# Designing a helical minibinder for FliT

The target was the flagellar protein FliT from Candidatus Caldatribacterium, possibly a single domain of it. Its site was mostly helical, with nonpolar side chains interspersed among charged ones.

Target sequence: MGREPLELLEELLKVTLEMHGEVLAGSLDRLPEYLTARQHLIDALGPLLQELGDADRSQALALLREIVEKDEEVRHWVEELLKRELTSLKEGQRTVQAMRAFRENLGGSASSRFIESEG

The starting design, a 63-residue minibinder, had no convincing modelled position on the target.

Starting sequence: MSEEEMKKAQKKFEKLLKVLNILYRIHELYFYFSGDGEDEEQVKKVKEALEEAEKELEELLED

The predicted pose of the binder on its target:
């Protein structure tokens, strides 16, 4: 029923605005669900956009531009979080590697590798 | 940072990677429909960030 491209784009924008509002309020809990719903709409839109007449093209572009602008704000926030998590992982990895190397020095010849326990 | 905290961070990192990949697909749709060079730059940035993050995670898991 709502398979016309402009209607699907308006629904995509509606979901995008809801996602954006929750992200700005500090909530990421539902972000994957919003993105999955949007992917579903995008999959439906792909073939329909090819059938779009010239009269509707400028409105479709305006809707997509607004969607991308809101997505850009969400993406920036997600990328900042991802950078923070990566930094934490790298620092944690250095600590674990240093502790492991320190233990191996104290443990002496841990290279005995009991793979030859003669089973 | 403890190994327990590292595992929680890794799990969150993996979730964020999946989110970023889905966001990339939306930018890809706009790029193909519009031909907008500015959006092409954004798609490229997201793709590079995703590839770099995946590579860093793989290195952590290998070590």
């Amino acid at each position: 029923m709502g398979r016309e491209p402009l209607e699907l784009l308006e629904e995509l924008l509606k979901v995008t605005l809801e996602m954006h509002g929750e992200v700005l309020a500090g909530s990421l809990d539902r972000l994957p669900e919003y993105l999955t719903a949007r992917q579903h709409l995008i999959d439906a839109l792909g073939p329909l956009l090819q059938e779009l007449g010239d009269a509707d093209r400028s409105q479709a572009l305006a809707l997509l531009r607004e969607i991308v602008e809101k997505d850009e704000e969400v993406r920036h926030w997600v990328e900042e979080l991802l950078k923070r998590e990566l930094t934490s992982l790298k620092e944690g990895q250095r600590t674990v590697q240093a502790m492991r190397a320190f233990r191996e020095n104290l443990g002496g010849s841990a290279s005995s590798r009991f793979i030859e326990s003669e089973g | 940072m403890s190994e327990e905290e590292m595992k929680k961070a890794q799990k969150k990192f993996e979730k964020l990677l999946k989110v970023l990949n889905i966001l990339y697909r939306i930018h890809e749709l706009y790029f193909y429909f519009s031909g907008d060079g500015e959006d092409e730059e954004q798609v490229k940035k997201v793709k590079e960030a995703l590839e770099e993050a995946e590579k860093e995670l793989e290195e952590l898991l290998e070590d």

Every structure here, and every gain, loss or tie, was computed rather than measured.

## Step 1: Position 23

With isoleucine in place of Leu23, in the binder's first helix, predicted binding improved greatly. The design now had a well-defined pose, with Ile23 against the target's Asp71, Val74 and Arg75. Isoleucine branches nearer the backbone than leucine and may have fitted this patch better, though there was no reliable earlier pose for comparison. This became the parent sequence.

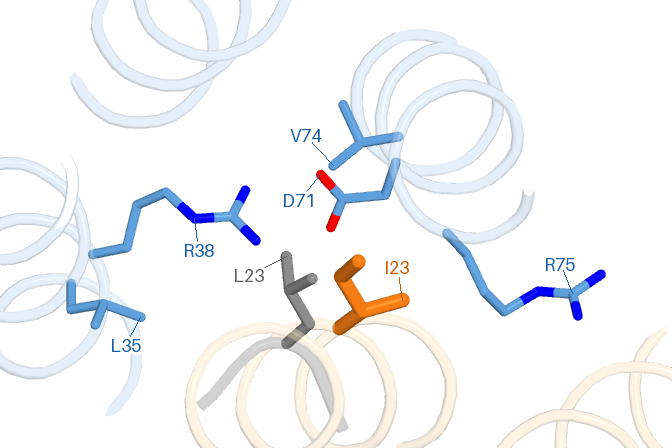
Isoleucine (orange) in place of Leu23 (gray), with target residues including Asp71, Val74 and Arg75 in blue. The close-ups each come from a single predicted structure, whose polar contacts are dashed; the discussion ignores those that don't recur across predictions.

## Step 2: Position 25

Lysine in place of Arg25, in the first helix, left expected binding about the same. Arginine had grazed the target's Gln39 and Ile42, whereas lysine hydrogen-bonded to Gln39. An exposed hydrogen bond competes with water, which may explain the lack of benefit. Arg25 stayed.

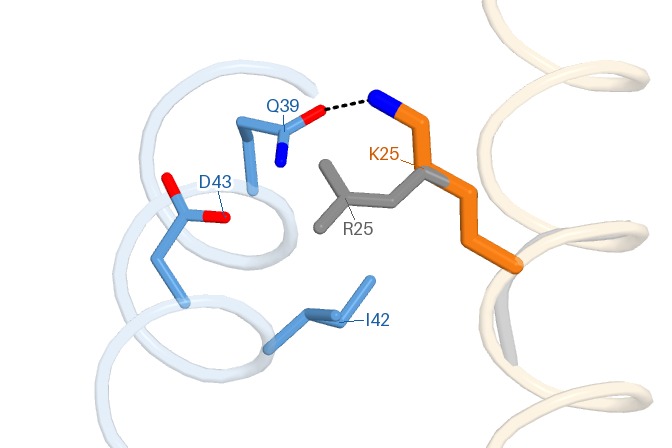
Lysine in place of Arg25, near the target's Gln39, Ile42 and Asp43.

## Step 3: Position 20

As for arginine in place of Leu20, the binder was predicted to bind far worse. From the first helix, leucine had rested on the target's Arg75, Val78 and Leu82; with arginine, no dependable pose remained. A positive charge probably suited neither the nonpolar patch nor the neighbouring Arg75. Leu20 was retained.

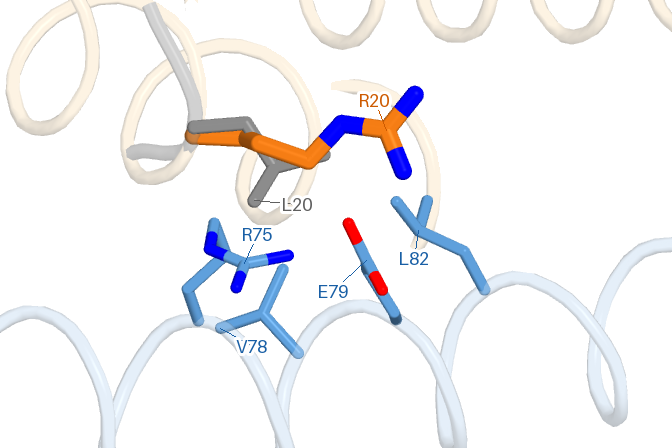
Arginine in place of Leu20, with the target's Arg75, Val78, Glu79 and Leu82.

## Step 4: Position 42

Tryptophan in place of Gln42, in the binder's second helix, made no real difference to modelled binding. Glutamine had only brushed the target's Glu72, while the larger ring lay against Val68 and Glu72. Extra coverage here apparently added little, and the substitution was dropped.

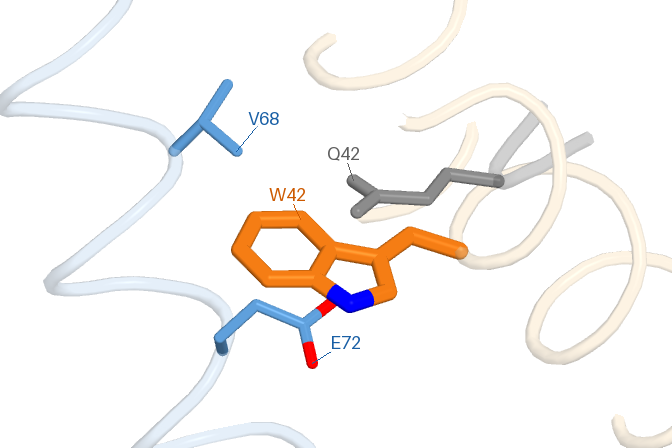
Tryptophan in place of Gln42, beside the target's Val68 and Glu72.

## Step 5: Position 10

With methionine in place of Gln10, early in the first helix, predicted binding was essentially unchanged. A glancing contact with the target's Leu89 became proper packing. Methionine is a natural partner for leucine, but this contact was perhaps too peripheral to matter. Gln10 stayed.

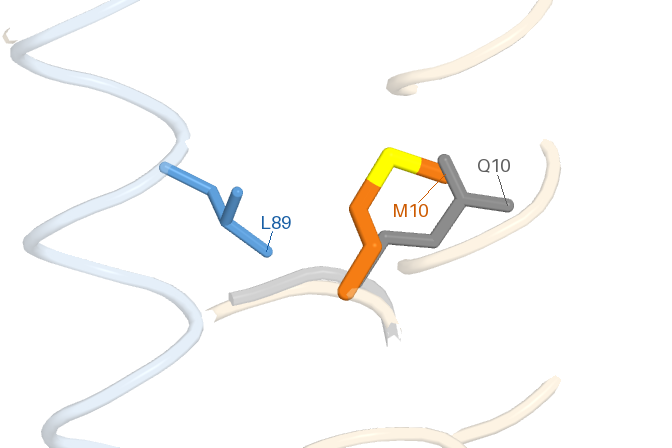
Methionine in place of Gln10, next to the target's Leu89.

## Step 6: Positions 20 and 60

Isoleucine in place of Leu20, together with lysine in place of Leu60, weakened predicted binding. Ile20 kept the target's Arg75 and Val78 but lost Leu82. In the second helix, Lys60 kept the packing on the target's Lys90 and Gln93 and the backbone hydrogen bond to Gln93, but lost Leu89. The binder's Tyr30 also lost its hydrogen bond to the target's Arg65. Each substitution gave up a leucine contact, so either could have been responsible. Neither was kept.

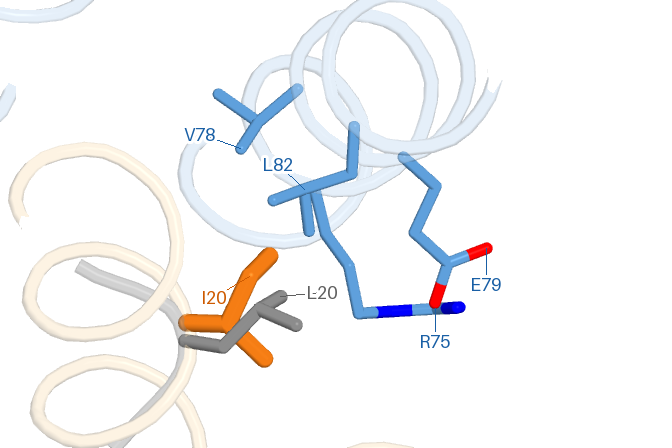
Isoleucine in place of Leu20, with the target's Arg75, Val78, Glu79 and Leu82.

## Step 7: Position 29

With tryptophan in place of Leu29, in the first helix, the binder was expected to bind worse. Leucine had packed on the target's Leu45 and Leu49, and tryptophan extended this to Ile42 and Leu64. However, the binder's His27 lost the target's Glu72, and its Phe33 lost Leu61. The bulky ring may have gained contacts by disturbing its neighbours. Leu29 remained.

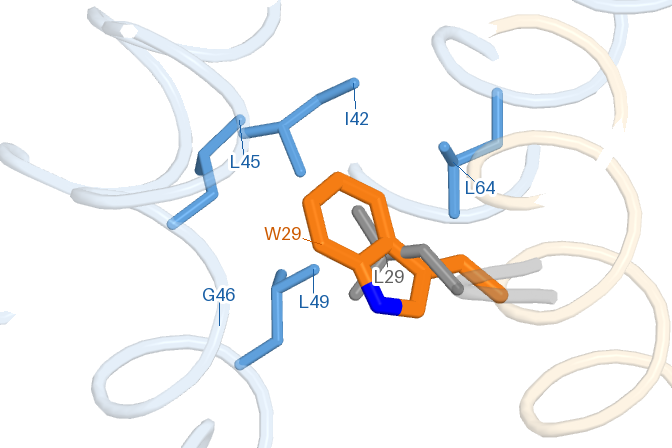
Tryptophan in place of Leu29, among the target's Ile42, Leu45, Leu49 and Leu64.

## Step 8: Position 26

Valine in place of Ile26, in the first helix, left computed binding about level. The shorter side chain still met the target's Ile42 but no longer reached Ile67, suggesting that isoleucine's extra carbon was dispensable. The parent sequence stood.

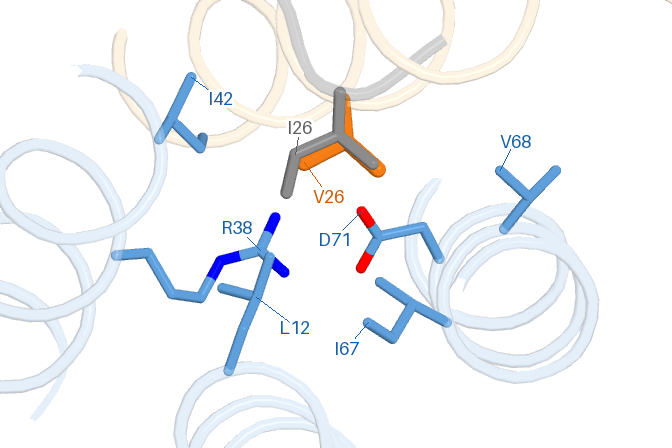
Valine in place of Ile26, with target residues including Ile42 and Ile67.

## Step 9: Positions 22 and 42

As for serine in place of Ile22 with arginine in place of Gln42, the binder was predicted to bind better. In the first helix, Ile22 had packed on the target's Leu35, Arg38 and Gln39; serine instead hydrogen-bonded to Arg38 through both side chain and backbone. Arg42 went beyond glutamine's faint contact to lie on the target's Val68 and Glu72, while the binder's Lys18 lost the target's Leu35.

A small polar residue plausibly suited Arg38, and arginine's charge may have complemented Glu72. Their contributions were not separated, and both entered the parent sequence.

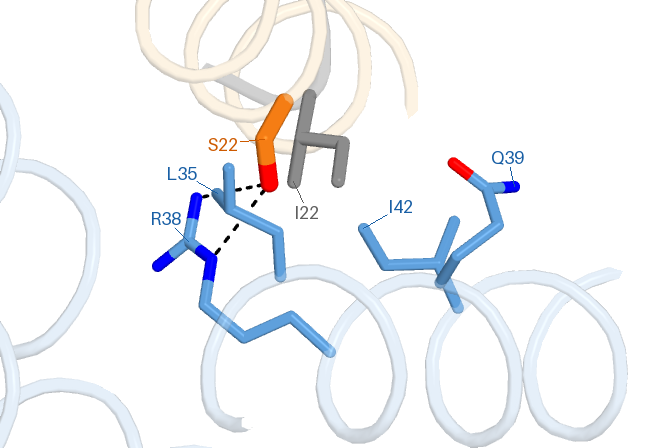
Serine in place of Ile22, near the target's Leu35, Arg38 and Gln39.

## Step 10: Position 16

Proline in place of Leu16 lowered predicted binding. Leucine had spanned the target's Leu28, Val78, Leu81 and Leu82, while proline reached just Leu81 and Leu82. The binder's Met1 and Met6 lost the target's Gly92, and Met6 also lost Gln93, although Tyr30 gained the target's Leu61. Proline lacks the amide hydrogen used in helical hydrogen bonding, so it probably strained the first helix besides covering less surface. Leu16 was kept.

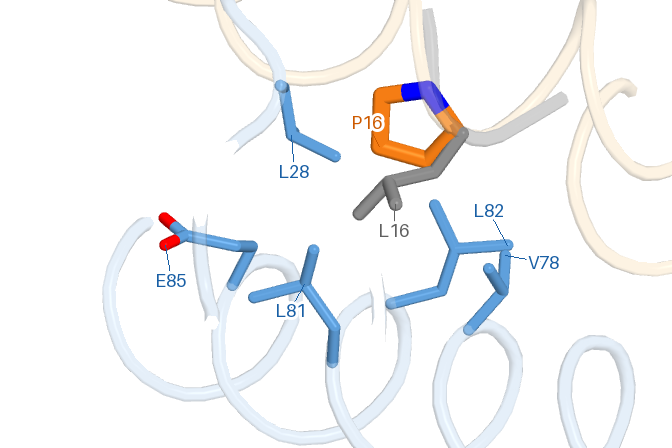
Proline in place of Leu16, with the target's Leu28, Val78, Leu81 and Leu82.

## Step 11: Position 13

With tyrosine in place of Phe13, in the first helix, modelled binding improved. Both rings packed on the target's Leu82, Glu85, Leu86 and Leu89, and the binder's Ala49 lost its contact with the target's Glu79. The contacts did not explain the gain, though a hydroxyl might suit the polar edge near Glu85. Tyr13 was carried forward.

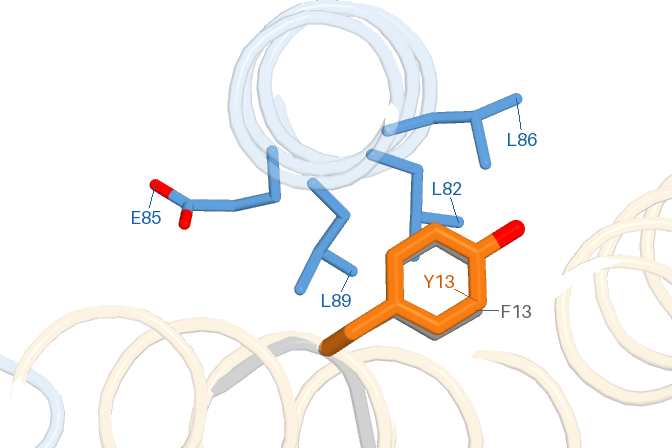
Tyrosine in place of Phe13, against the target's Leu82, Glu85, Leu86 and Leu89.

## Step 12: Positions 15 and 26

Tyrosines in place of Lys15 and Ile26, both in the first helix, left expected binding much as before. Lys15 had skimmed the target's Leu28 and Leu31; tyrosine packed on these and on Pro32 and Leu35. In this parent, Ile26 touched the target's Leu12, Arg38, Ile42 and Ile67. Tyr26 exchanged Arg38 for Leu64 and Val68 and hydrogen-bonded to the Leu64 backbone.

Smaller gains appeared elsewhere, but the binder's Met1, Leu16 and Phe33 lost the target's Gly92, Leu28 and Ala60, respectively. Gains and losses may have cancelled, and neither tyrosine was adopted.

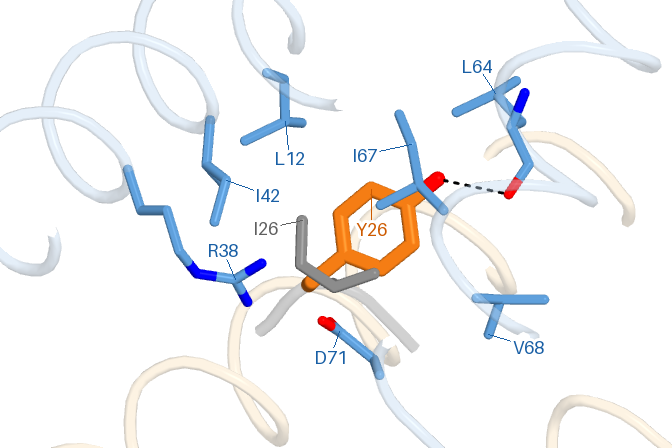
Tyrosine in place of Ile26, with target residues including Leu12, Ile42, Leu64, Ile67 and Val68.

## Step 13: Position 26

With proline in place of Ile26, predicted binding fell sharply. Proline kept the target's Ile42 and Ile67 but lost Leu12 and Arg38. The binder's Tyr30 gained the target's Leu61, while its Glu56 lost a salt bridge to the target's Lys90. Since the smaller valine had been tolerated earlier, helix distortion was a likelier cause than reduced size. Ile26 stayed.

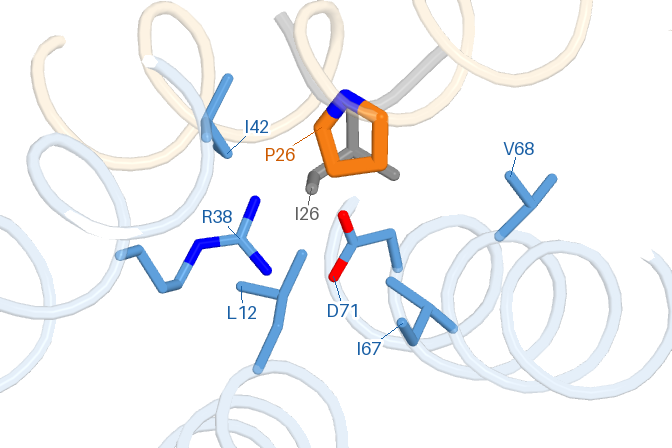
Proline in place of Ile26, near the target's Leu12, Arg38, Ile42 and Ile67.

## Step 14: Positions 26, 30 and 33

Valine in place of Ile26, with leucines in place of Tyr30 and Phe33, strengthened predicted binding. All lay toward the end of the first helix. Val26 held the target's Ile42 and Ile67 but released Leu12 and Arg38. Leu30 kept tyrosine's contacts with the target's Leu64 and Val68 and added Arg65. Leu33 gave up the target's Leu49, Leu52 and Leu64, retaining Arg57, Ala60, Leu61 and the backbone hydrogen bond to Arg57.

Meanwhile, the binder's Leu29 gained the target's Ile42 and Leu64, and its Asp39 formed a salt bridge with the target's Arg65. Smaller side chains may have let the helix settle more snugly. Valine alone had been neutral in an earlier parent, but no substitution could be singled out. All three were carried forward.

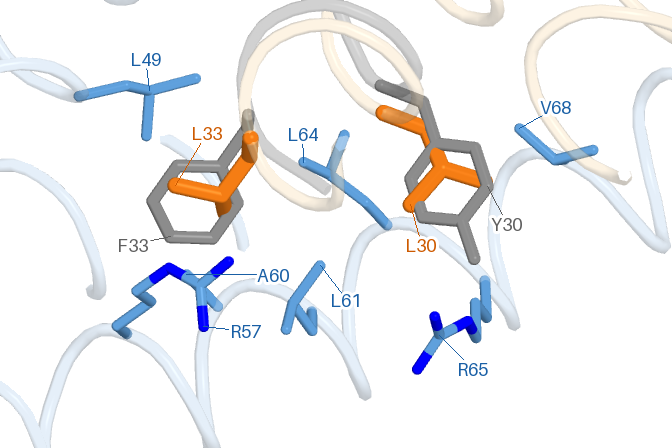
Leucines in place of Tyr30 and Phe33, with target residues including Arg57, Leu61, Leu64, Arg65 and Val68.

## Step 15: Positions 17, 19 and 33

As for tryptophan in place of Leu17, tyrosine in place of Val19 and glutamate in place of Leu33, modelled binding became far worse. Along the first helix, Leu17 had grazed the target's Leu82, Val19 had packed on Leu31, Leu35 and Val78, and Leu33 had met Arg57, Ala60 and Leu61. None of the replacements held a stable contact. The pose shifted, and the binder's Met1 and Met6 lost contacts too. Crowding from the rings or charge beside nonpolar residues could have been responsible. The set was discarded.

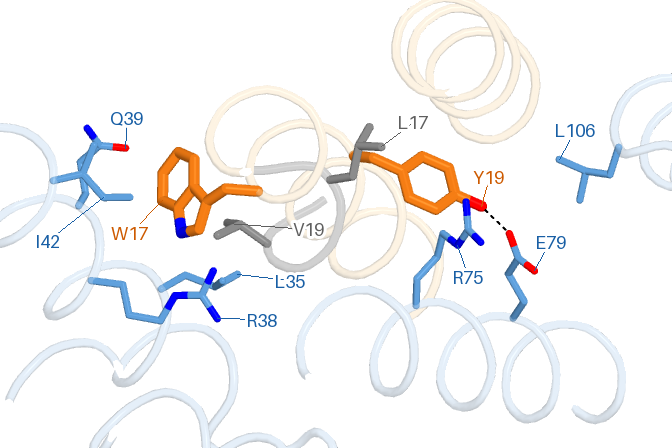
Tryptophan in place of Leu17 and tyrosine in place of Val19, with the old binder overlaid on the new pose and target residues including Leu35, Arg38, Arg75 and Glu79.

## Step 16: Positions 19, 25 and 49

Isoleucine in place of Val19, lysine in place of Arg25 and leucine in place of Ala49 left predicted binding about the same. Ile19 kept the target's Leu31 and Val78 but lost Leu35. Lys25 kept arginine's contact with the target's Ile42 and added packing and a hydrogen bond to Gln39. In the second helix, alanine had scarcely reached the target's Glu79, whereas leucine rested on Arg75 and Glu79. The binder's Leu20 and Val46 both lost that arginine, so contacts seemed merely redistributed. The parent sequence was retained.

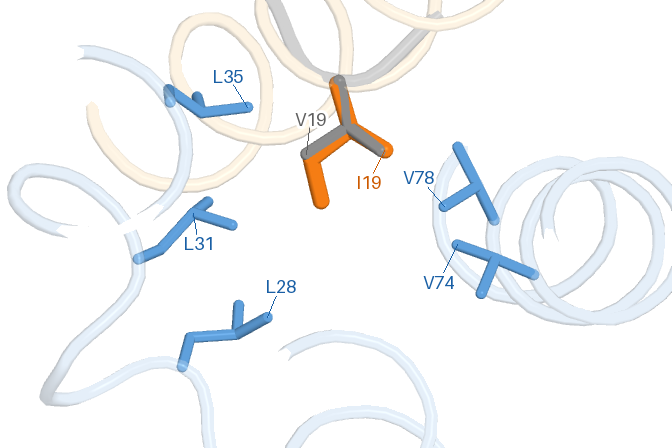
Isoleucine in place of Val19, among target residues including Leu31, Leu35 and Val78.

## What the predictions favor

The best design came from step 14, with a confidently modelled interface and far better predicted binding than the start. Its substitutions were Tyr13, Ser22, Ile23, Val26, Leu30, Leu33 and Arg42, although Arg42 was no longer among the interface contacts.

Final sequence: MSEEEMKKAQKKYEKLLKVLNSIYRVHELLFYLSGDGEDEERVKKVKEALEEAEKELEELLED

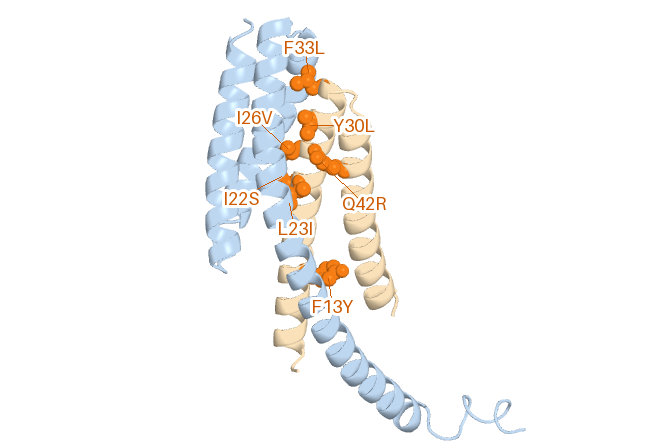
The final complex, with the target in pale blue, the binder in pale orange and side chains differing from the start as orange spheres.

The predictions favored an unbroken first helix with a mostly nonpolar face. On the binder, that meant isoleucine at 23, tyrosine at 13, and leucines at 16 and 20 over the target's Val78 and Leu82. Modest aliphatic side chains suited binder positions 19, 26, 29, 30 and 33. Polar support came from Ser22 and His27, hydrogen-bonded to the target's Arg38 and Glu72, and from Lys12, Asp39 and Glu56, paired with its Glu85, Arg65 and Lys90. The binder's Leu60 added second-helix packing on the target's Leu89.

The predictions argued against proline at binder positions 16 and 26, arginine at 20 and tryptophan at 29. Isoleucine at 20, lysine at 60, large rings at 17 and 19, and glutamate at 33 were suspect only as parts of combinations. Added contacts alone often brought no predicted gain, especially when neighbouring residues lost theirs.